Engineer: The target is a bacterial Ig-like domain-containing protein from Pseudomonas, possibly just one domain of it: MTDNVQLKITKVTDLKDNLIEQEGKTSDRTLIVYGEAYRLAEVTIEDDFLPRGKVTTDPAGKWKVTLEELPEGERYFQAEVDGKRSQSWIVYIV

The starting minibinder is: NDGGEPSLADRALAALFFIVHKHYHRLFRRGQKRGDKRAMRRALEELRPFTERILARLRNSRLRELVRGVFERFESWAEEQIQ

Computed backbone of the complex, before any changes:
Amino acid sequence: MTDNVQLKITKVTDLKDNLIEQEGKTSDRTLIVYGEAYRLAEVTIEDDFLPRGKVTTDPAGKWKVTLEELPEGERYFQAEVDGKRSQSWIVYIV
Amino acid sequence: NDGGEPSLADRALAALFFIVHKHYHRLFRRGQKRGDKRAMRRALEELRPFTERILARLRNSRLRELVRGVFERFESWAEEQIQ
């Protein structure tokens, strides 16, 4: 399968759709992570290499996953497909 | 017991692992930001024997596999970053 779409995290929000910037802070323990990958790819969202969610991209190569009950502290989100990883998106849950 | 609910001791060991793992992951990323491959390598190599000691003491098989998986994924990723 040829990978024509870059694997990446494009944004993170809380359930109220407030943007949480790279290295941003939130008091919410449920976050939505959005991103891209090749179409119909199975994406695993990791936090410090701990799998926290899994989703399949749509035909446009877009994905999103809701992660619940996240612990306080530094979260190191990465998206993983076939052993390859996106950039990190770091969030501080206070 | 290895197939049921993890014991208090096993939960404490897993919690300790995650705290220490995050500490070394943070140190690794600080080295990466500075371009300091020795610091990156040291963080990985100090975390590995600690992880092995945790795995030797964990009795619950589910927690053992969770800890092993987290470390192995970090290790694989870290080796790529050092190269």

Analyst: All structures and outcomes here are computed predictions, untested by experiment.

Engineer: The first trial is Arg73→Phe, in the binder's helix 3. Would you keep it or drop it?

Analyst: Drop it; predicted binding suffers badly. Arg73 forms a salt bridge with target Glu46, hydrogen-bonds to the Phe49 backbone and lies against Phe49 and Pro51. With Phe, the binder cannot be placed reliably. A ring offers neither charge nor hydrogen bonds, which may explain the loss. The starting design remains the reference.

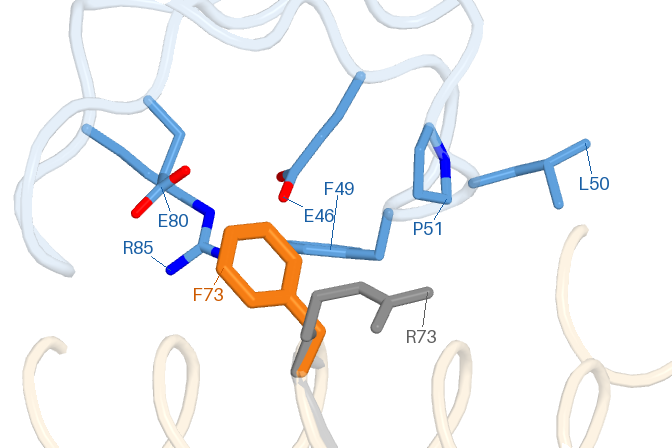
Arg73→Phe laid onto the earlier pose near target Glu46, Phe49 and Pro51, with the old side chain gray, the new one orange and target residues blue. In every panel, a dashed line is a polar contact in that particular model; the discussion ignores those that don't recur across predictions.

Engineer: True or false: His21→Gln, in helix 1, strengthens binding.

Analyst: False; predicted binding is essentially unchanged. Both side chains hydrogen-bond to target Asp48, so Gln seems to do the same job. His21 stays.

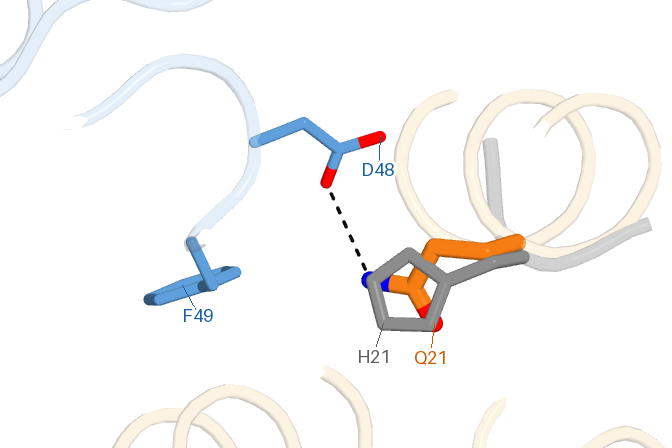
His21→Gln beside target Asp48 and Phe49.

Engineer: Is Val70→Glu, in helix 3, deleterious to binding?

Analyst: Yes, severely so in the prediction. Val70 rests against target Phe49 and Leu50, while the variant has no dependable placement. A carboxylate probably suits this hydrophobic patch poorly, especially with the target's acidic Asp48 nearby.

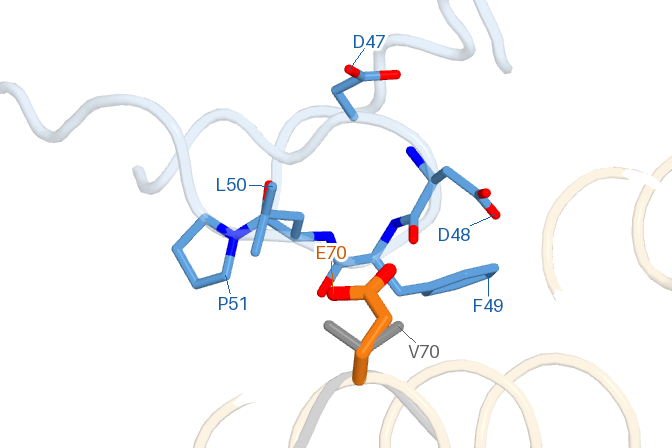
Val70→Glu laid onto the earlier pose near target Asp48, Phe49 and Leu50.

Engineer: Keep or drop Arg26→Ile with Arg29→His, both in helix 1?

Analyst: Keep them; predicted binding improves, and this becomes the reference. Position 26 trades a salt bridge with target Glu74 for nonpolar contact with Tyr76 and Ile90. Position 29 gives up a hydrogen bond to Ser88, instead bonding to Glu23 and touching Gln22 and Ile90. Shorter side chains may cover these target strands more snugly, but neither mutation can be credited alone.

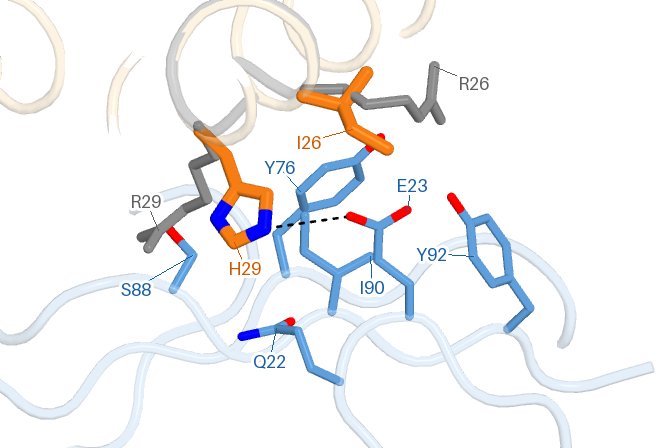
Arg26→Ile and Arg29→His near target Gln22, Glu23, Tyr76 and Ile90, with the old binder laid onto the new pose.

Engineer: True or false: Gly3→Asn with Ala14→Val strengthens binding.

Analyst: False; the prediction hardly moves. Neither position, one in a loop and the other in helix 1, touches the target consistently before or after. Binder Phe18 gains contact with target Leu50 to no evident benefit, so the reference stands.

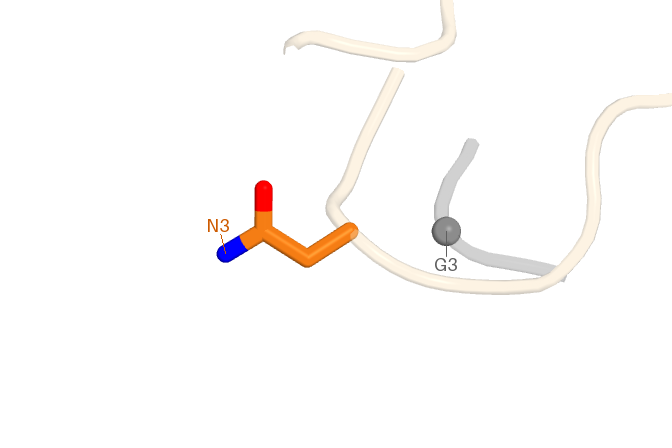
Gly3→Asn, with no target residue close enough to draw.

Engineer: Is Val70→His deleterious?

Analyst: Yes, it is predicted to weaken binding. Val70 now touches target Leu50. His instead hydrogen-bonds to the side chain and backbone of Asp48 and leans on Phe49, while binder His21 and His25 lose their bonds to Asp48. It may simply displace existing partners. Together with the Glu result, this suggests position 70 prefers something small and nonpolar.

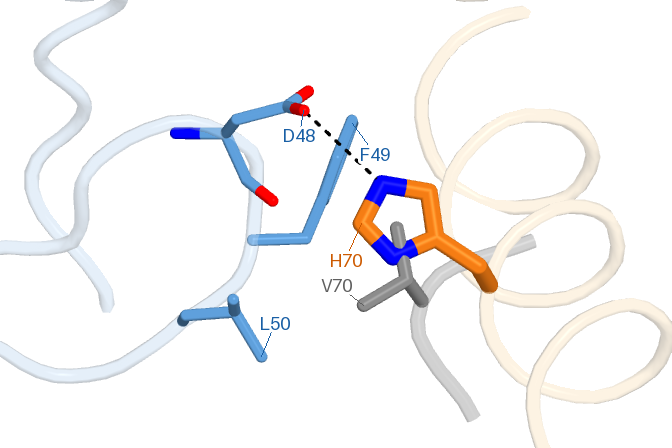
Val70→His beside target Asp48, Phe49 and Leu50.

Engineer: Would you keep Lys33→Ala in helix 1 together with Leu63→Phe in helix 3?

Analyst: Yes; predicted binding improves, giving a new reference. Lys33 only grazes target Gln22 and Glu23, whereas Ala nestles against both and against Ile90. The binder shifts, so His29 now bonds to target Asp48 and meets Tyr76, while His21 lets go of Asp48 and Phe49. A small side chain plausibly lets the helix come closer. Position 63 has no lasting target contact either way, but an indirect contribution is possible.

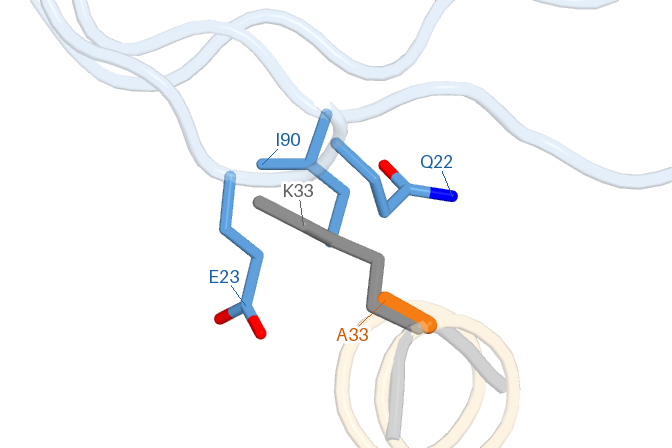
Lys33→Ala near target Gln22, Glu23 and Ile90, with the old binder laid onto the new pose.

Engineer: True or false: Lys22→Tyr, in helix 1, strengthens binding.

Analyst: False; computed binding is about the same. Lys22 forms a salt bridge with target Asp48, and Tyr merely brushes Asp48 and Tyr76. The bridge appears dispensable, perhaps because binder His25 and His29 also engage Asp48. Lys22 stays.

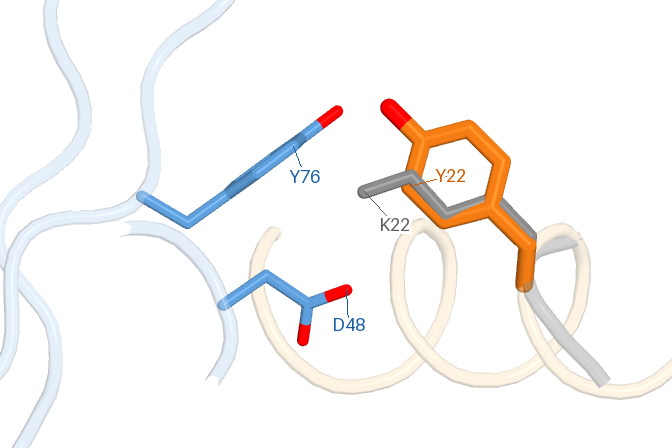
Lys22→Tyr beside target Asp48 and Tyr76.

Engineer: Is Arg73→Lys with Phe74→Met, both in helix 3, deleterious?

Analyst: Yes, strongly, according to the prediction. Arg73 now lies against target Phe49 and Arg85, despite sharing the latter's charge. Lys keeps the Phe49 contact and the nearby like charge, but no longer rests on Arg85. Met74 loses the contact its ring made with Phe49, and binder Trp77 loses a hydrogen bond to the Ser86 backbone. Flat side chains may fit best here, though the blame cannot be divided.

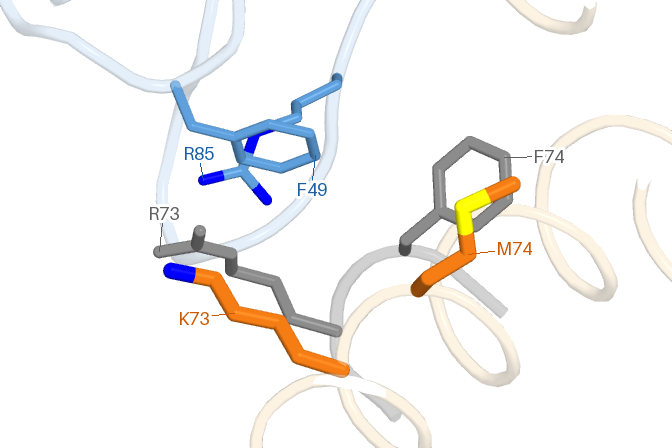
Arg73→Lys and Phe74→Met beside target Phe49 and Arg85.

Engineer: Keep or drop Ile26→Met combined with Phe74→Met?

Analyst: Drop them; predicted binding suffers greatly. Ile26 sits against target Tyr76, but Met only skims Tyr76 and Glu74. Likewise, binder Met74 hardly reaches target Phe49. Flexible methionines seem poor substitutes for a branched side chain and a ring. Phe74→Met is common to two large losses, making it a suspect without isolating it.

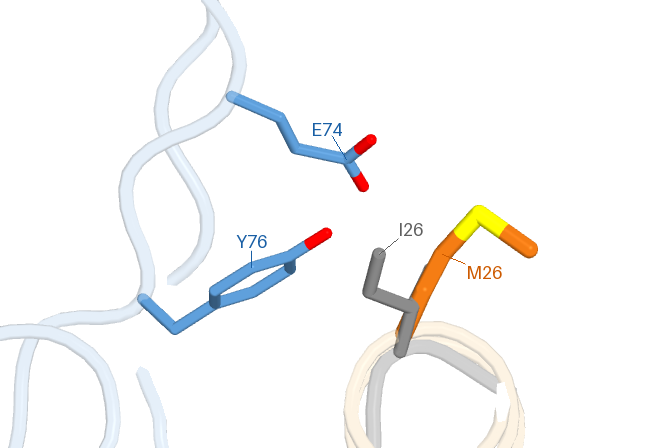
Ile26→Met beside target Glu74 and Tyr76.

Engineer: True or false: His25→Met in helix 1 with Gln81→Tyr in helix 3 strengthens binding.

Analyst: False; predicted binding gets much weaker. His25 hydrogen-bonds to target Asp48 and touches both it and Phe49, while Met retains only Phe49. Tyr81 preserves Gln's bond to the target's Arg85 backbone and adds contact with Ser86, but binder Phe74 comes off Phe49. Losing a polar partner for Asp48 is a plausible cause, although either mutation could be responsible.

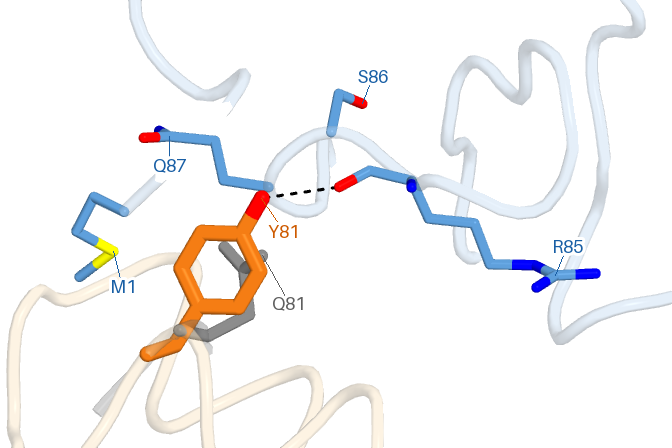
Gln81→Tyr near target Arg85, Ser86 and Gln87.

Engineer: Is Gln81→Lys deleterious on its own?

Analyst: Yes, predicted binding weakens. Lys also bonds to the target's Arg85 backbone, so that contact doesn't explain it. The binder moves, however: His21 returns to target Asp48 and Phe49, His25 sits less closely on Asp48, and His29 loses Asp48 and Tyr76. Added positive charge near the target's Lys84 and Arg85 might prompt the shift.

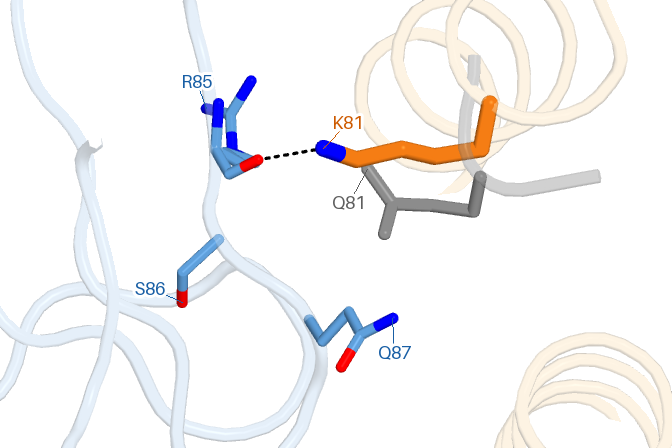
Gln81→Lys near target Arg85, Ser86 and Gln87.

Engineer: Would you keep or drop Ile26→Tyr with Ala33→Pro?

Analyst: Drop them; predicted binding suffers. Tyr26 keeps contact with target Tyr76, reaches Ile90 and hydrogen-bonds to Glu23. Pro33, though, loses Ala's contacts with Gln22, Glu23 and Ile90. The binder repositions, breaking Lys22's salt bridge and His29's hydrogen bond with target Asp48. Proline may distort the helix, or the bulkier Tyr may push it aside.

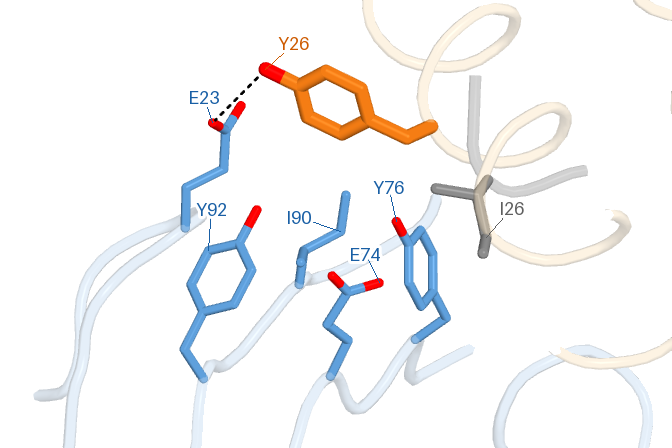
Ile26→Tyr near target Glu23, Tyr76 and Ile90.

Engineer: True or false: Ala33→Glu with Glu80→Ile strengthens binding.

Analyst: False; binding is predicted to get weaker. Glu33 replaces Ala's close fit with a negative charge beside target Glu23. In helix 3, Ile80 forfeits a salt bridge with target Lys84 and finds no steady replacement. The binder shifts, and His29 again leaves target Asp48 and Tyr76. Both charge changes look unfavorable, and either could account for the result.

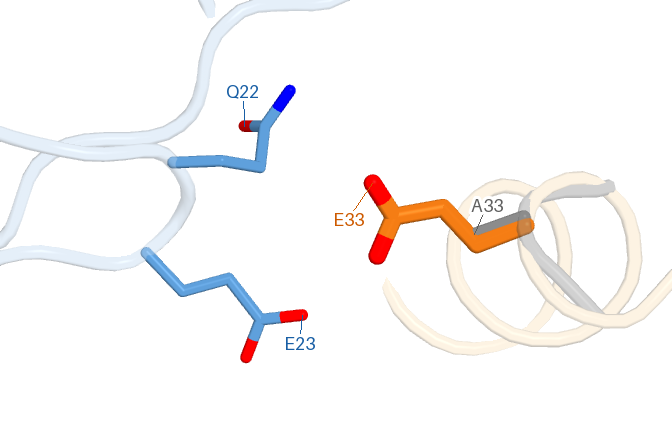
Ala33→Glu near target Gln22 and Glu23, with the old binder laid onto the new pose.

Engineer: Is Phe74→Glu with Gln81→His deleterious?

Analyst: Yes, the predicted loss is large. The binder's new Glu74 abandons target Phe49. His81 bonds to the backbones of target Arg85 and Ser86, yet binder Lys22 loses its bridge to Asp48 and Ile26 parts from Tyr76. Every variant lacking the ring at position 74 has fared far worse, which suggests it matters, though each carries a second mutation.

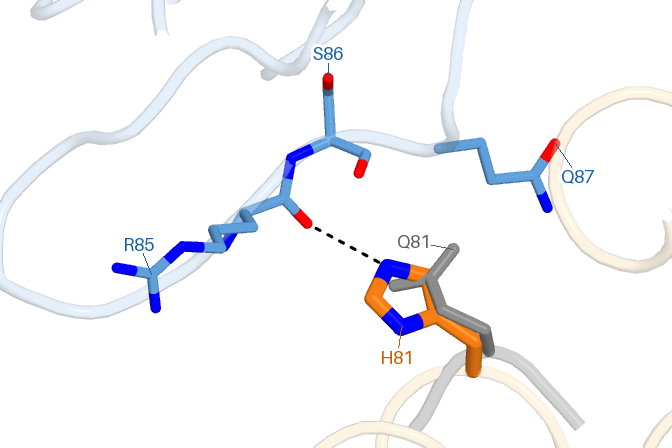
Gln81→His near target Arg85, Ser86 and Gln87.

Engineer: Keep or drop His21→Gln, this time on the current reference?

Analyst: Keep it; predicted binding improves, and this becomes the reference. Neither His nor Gln holds a steady target contact in this pose, so contacts don't explain the gain. The same mutation was neutral when position 21 bonded to target Asp48, so its effect appears to depend on the surrounding design.

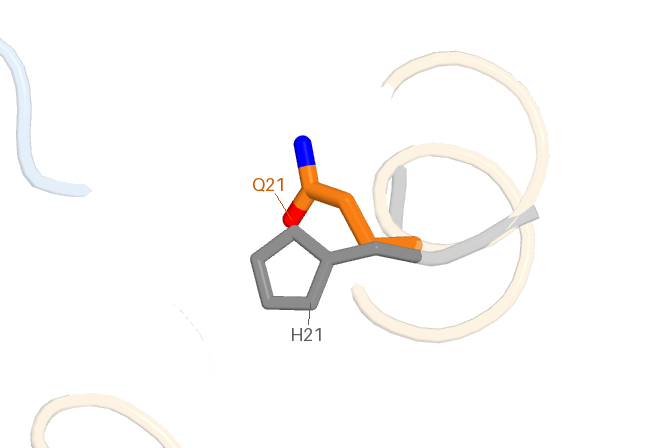
His21→Gln, with no target residue close enough to draw.

Engineer: True or false: Arg30→Glu, in helix 1, strengthens binding.

Analyst: False; predicted binding gets far weaker. Arg30 forms a salt bridge with target Glu74, and with Glu no trustworthy bound arrangement emerges. The reversal probably turns attraction into repulsion, so Arg30 stays.

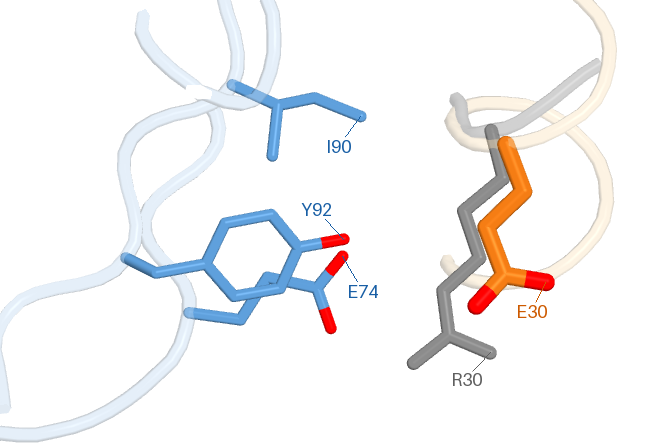
Arg30→Glu laid onto the earlier pose near target Glu74, Ile90 and Tyr92.

Engineer: Which design comes out best overall?

Analyst: The one carrying His21→Gln, Arg26→Ile, Arg29→His, Lys33→Ala and Leu63→Phe. It is predicted to bind far better than the start, with a confidently modelled interface: NDGGEPSLADRALAALFFIVQKHYHILFHRGQARGDKRAMRRALEELRPFTERILARLRNSRFRELVRGVFERFESWAEEQIQ

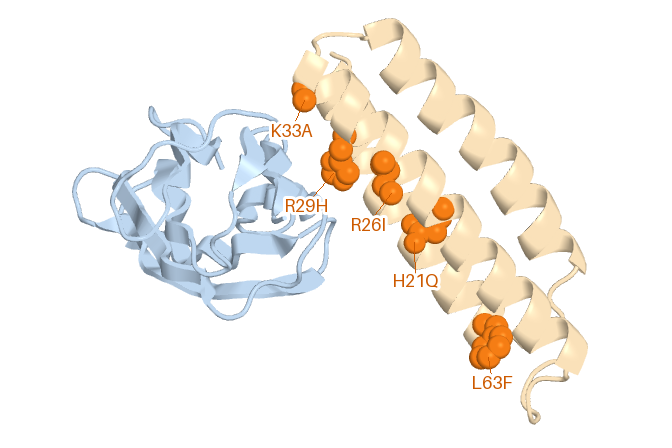
The whole final complex, with the target pale blue, the binder pale orange and side chains that differ from the start as orange spheres.

Engineer: What does this target want from a binder?

Analyst: The predictions favor two helices gathered around the target's Asp48–Phe49 loop. On helix 1, they favor His25 and His29, which hydrogen-bond to Asp48 while covering Phe49 and Tyr76 respectively. They also favor branched, nonpolar Ile26 against Tyr76, small Ala33 beside target Gln22 and Glu23, and positive Arg30 opposite target Glu74. Binder Gln32 and Arg34 add polar links to Ser88 and Glu23, though neither was varied.

On helix 3, the favored arrangement surrounds target Phe49 with the flat side chains of Arg73, Phe74 and Trp77, the last also unvaried. Position 70 does best as small, nonpolar Val, and position 81 as neutral Gln.

The predictions argue against acids at binder positions 30 and 70, His at 70, Phe at 73 and Lys at 81. Less certainly, since the evidence comes from paired mutations, they discourage removing His25 or Phe74 and putting Pro or Glu at 33. New hydrogen bonds alone are a poor guide, as several variants gain them while loosening existing contacts around target Asp48 and Phe49, and are predicted to bind more weakly.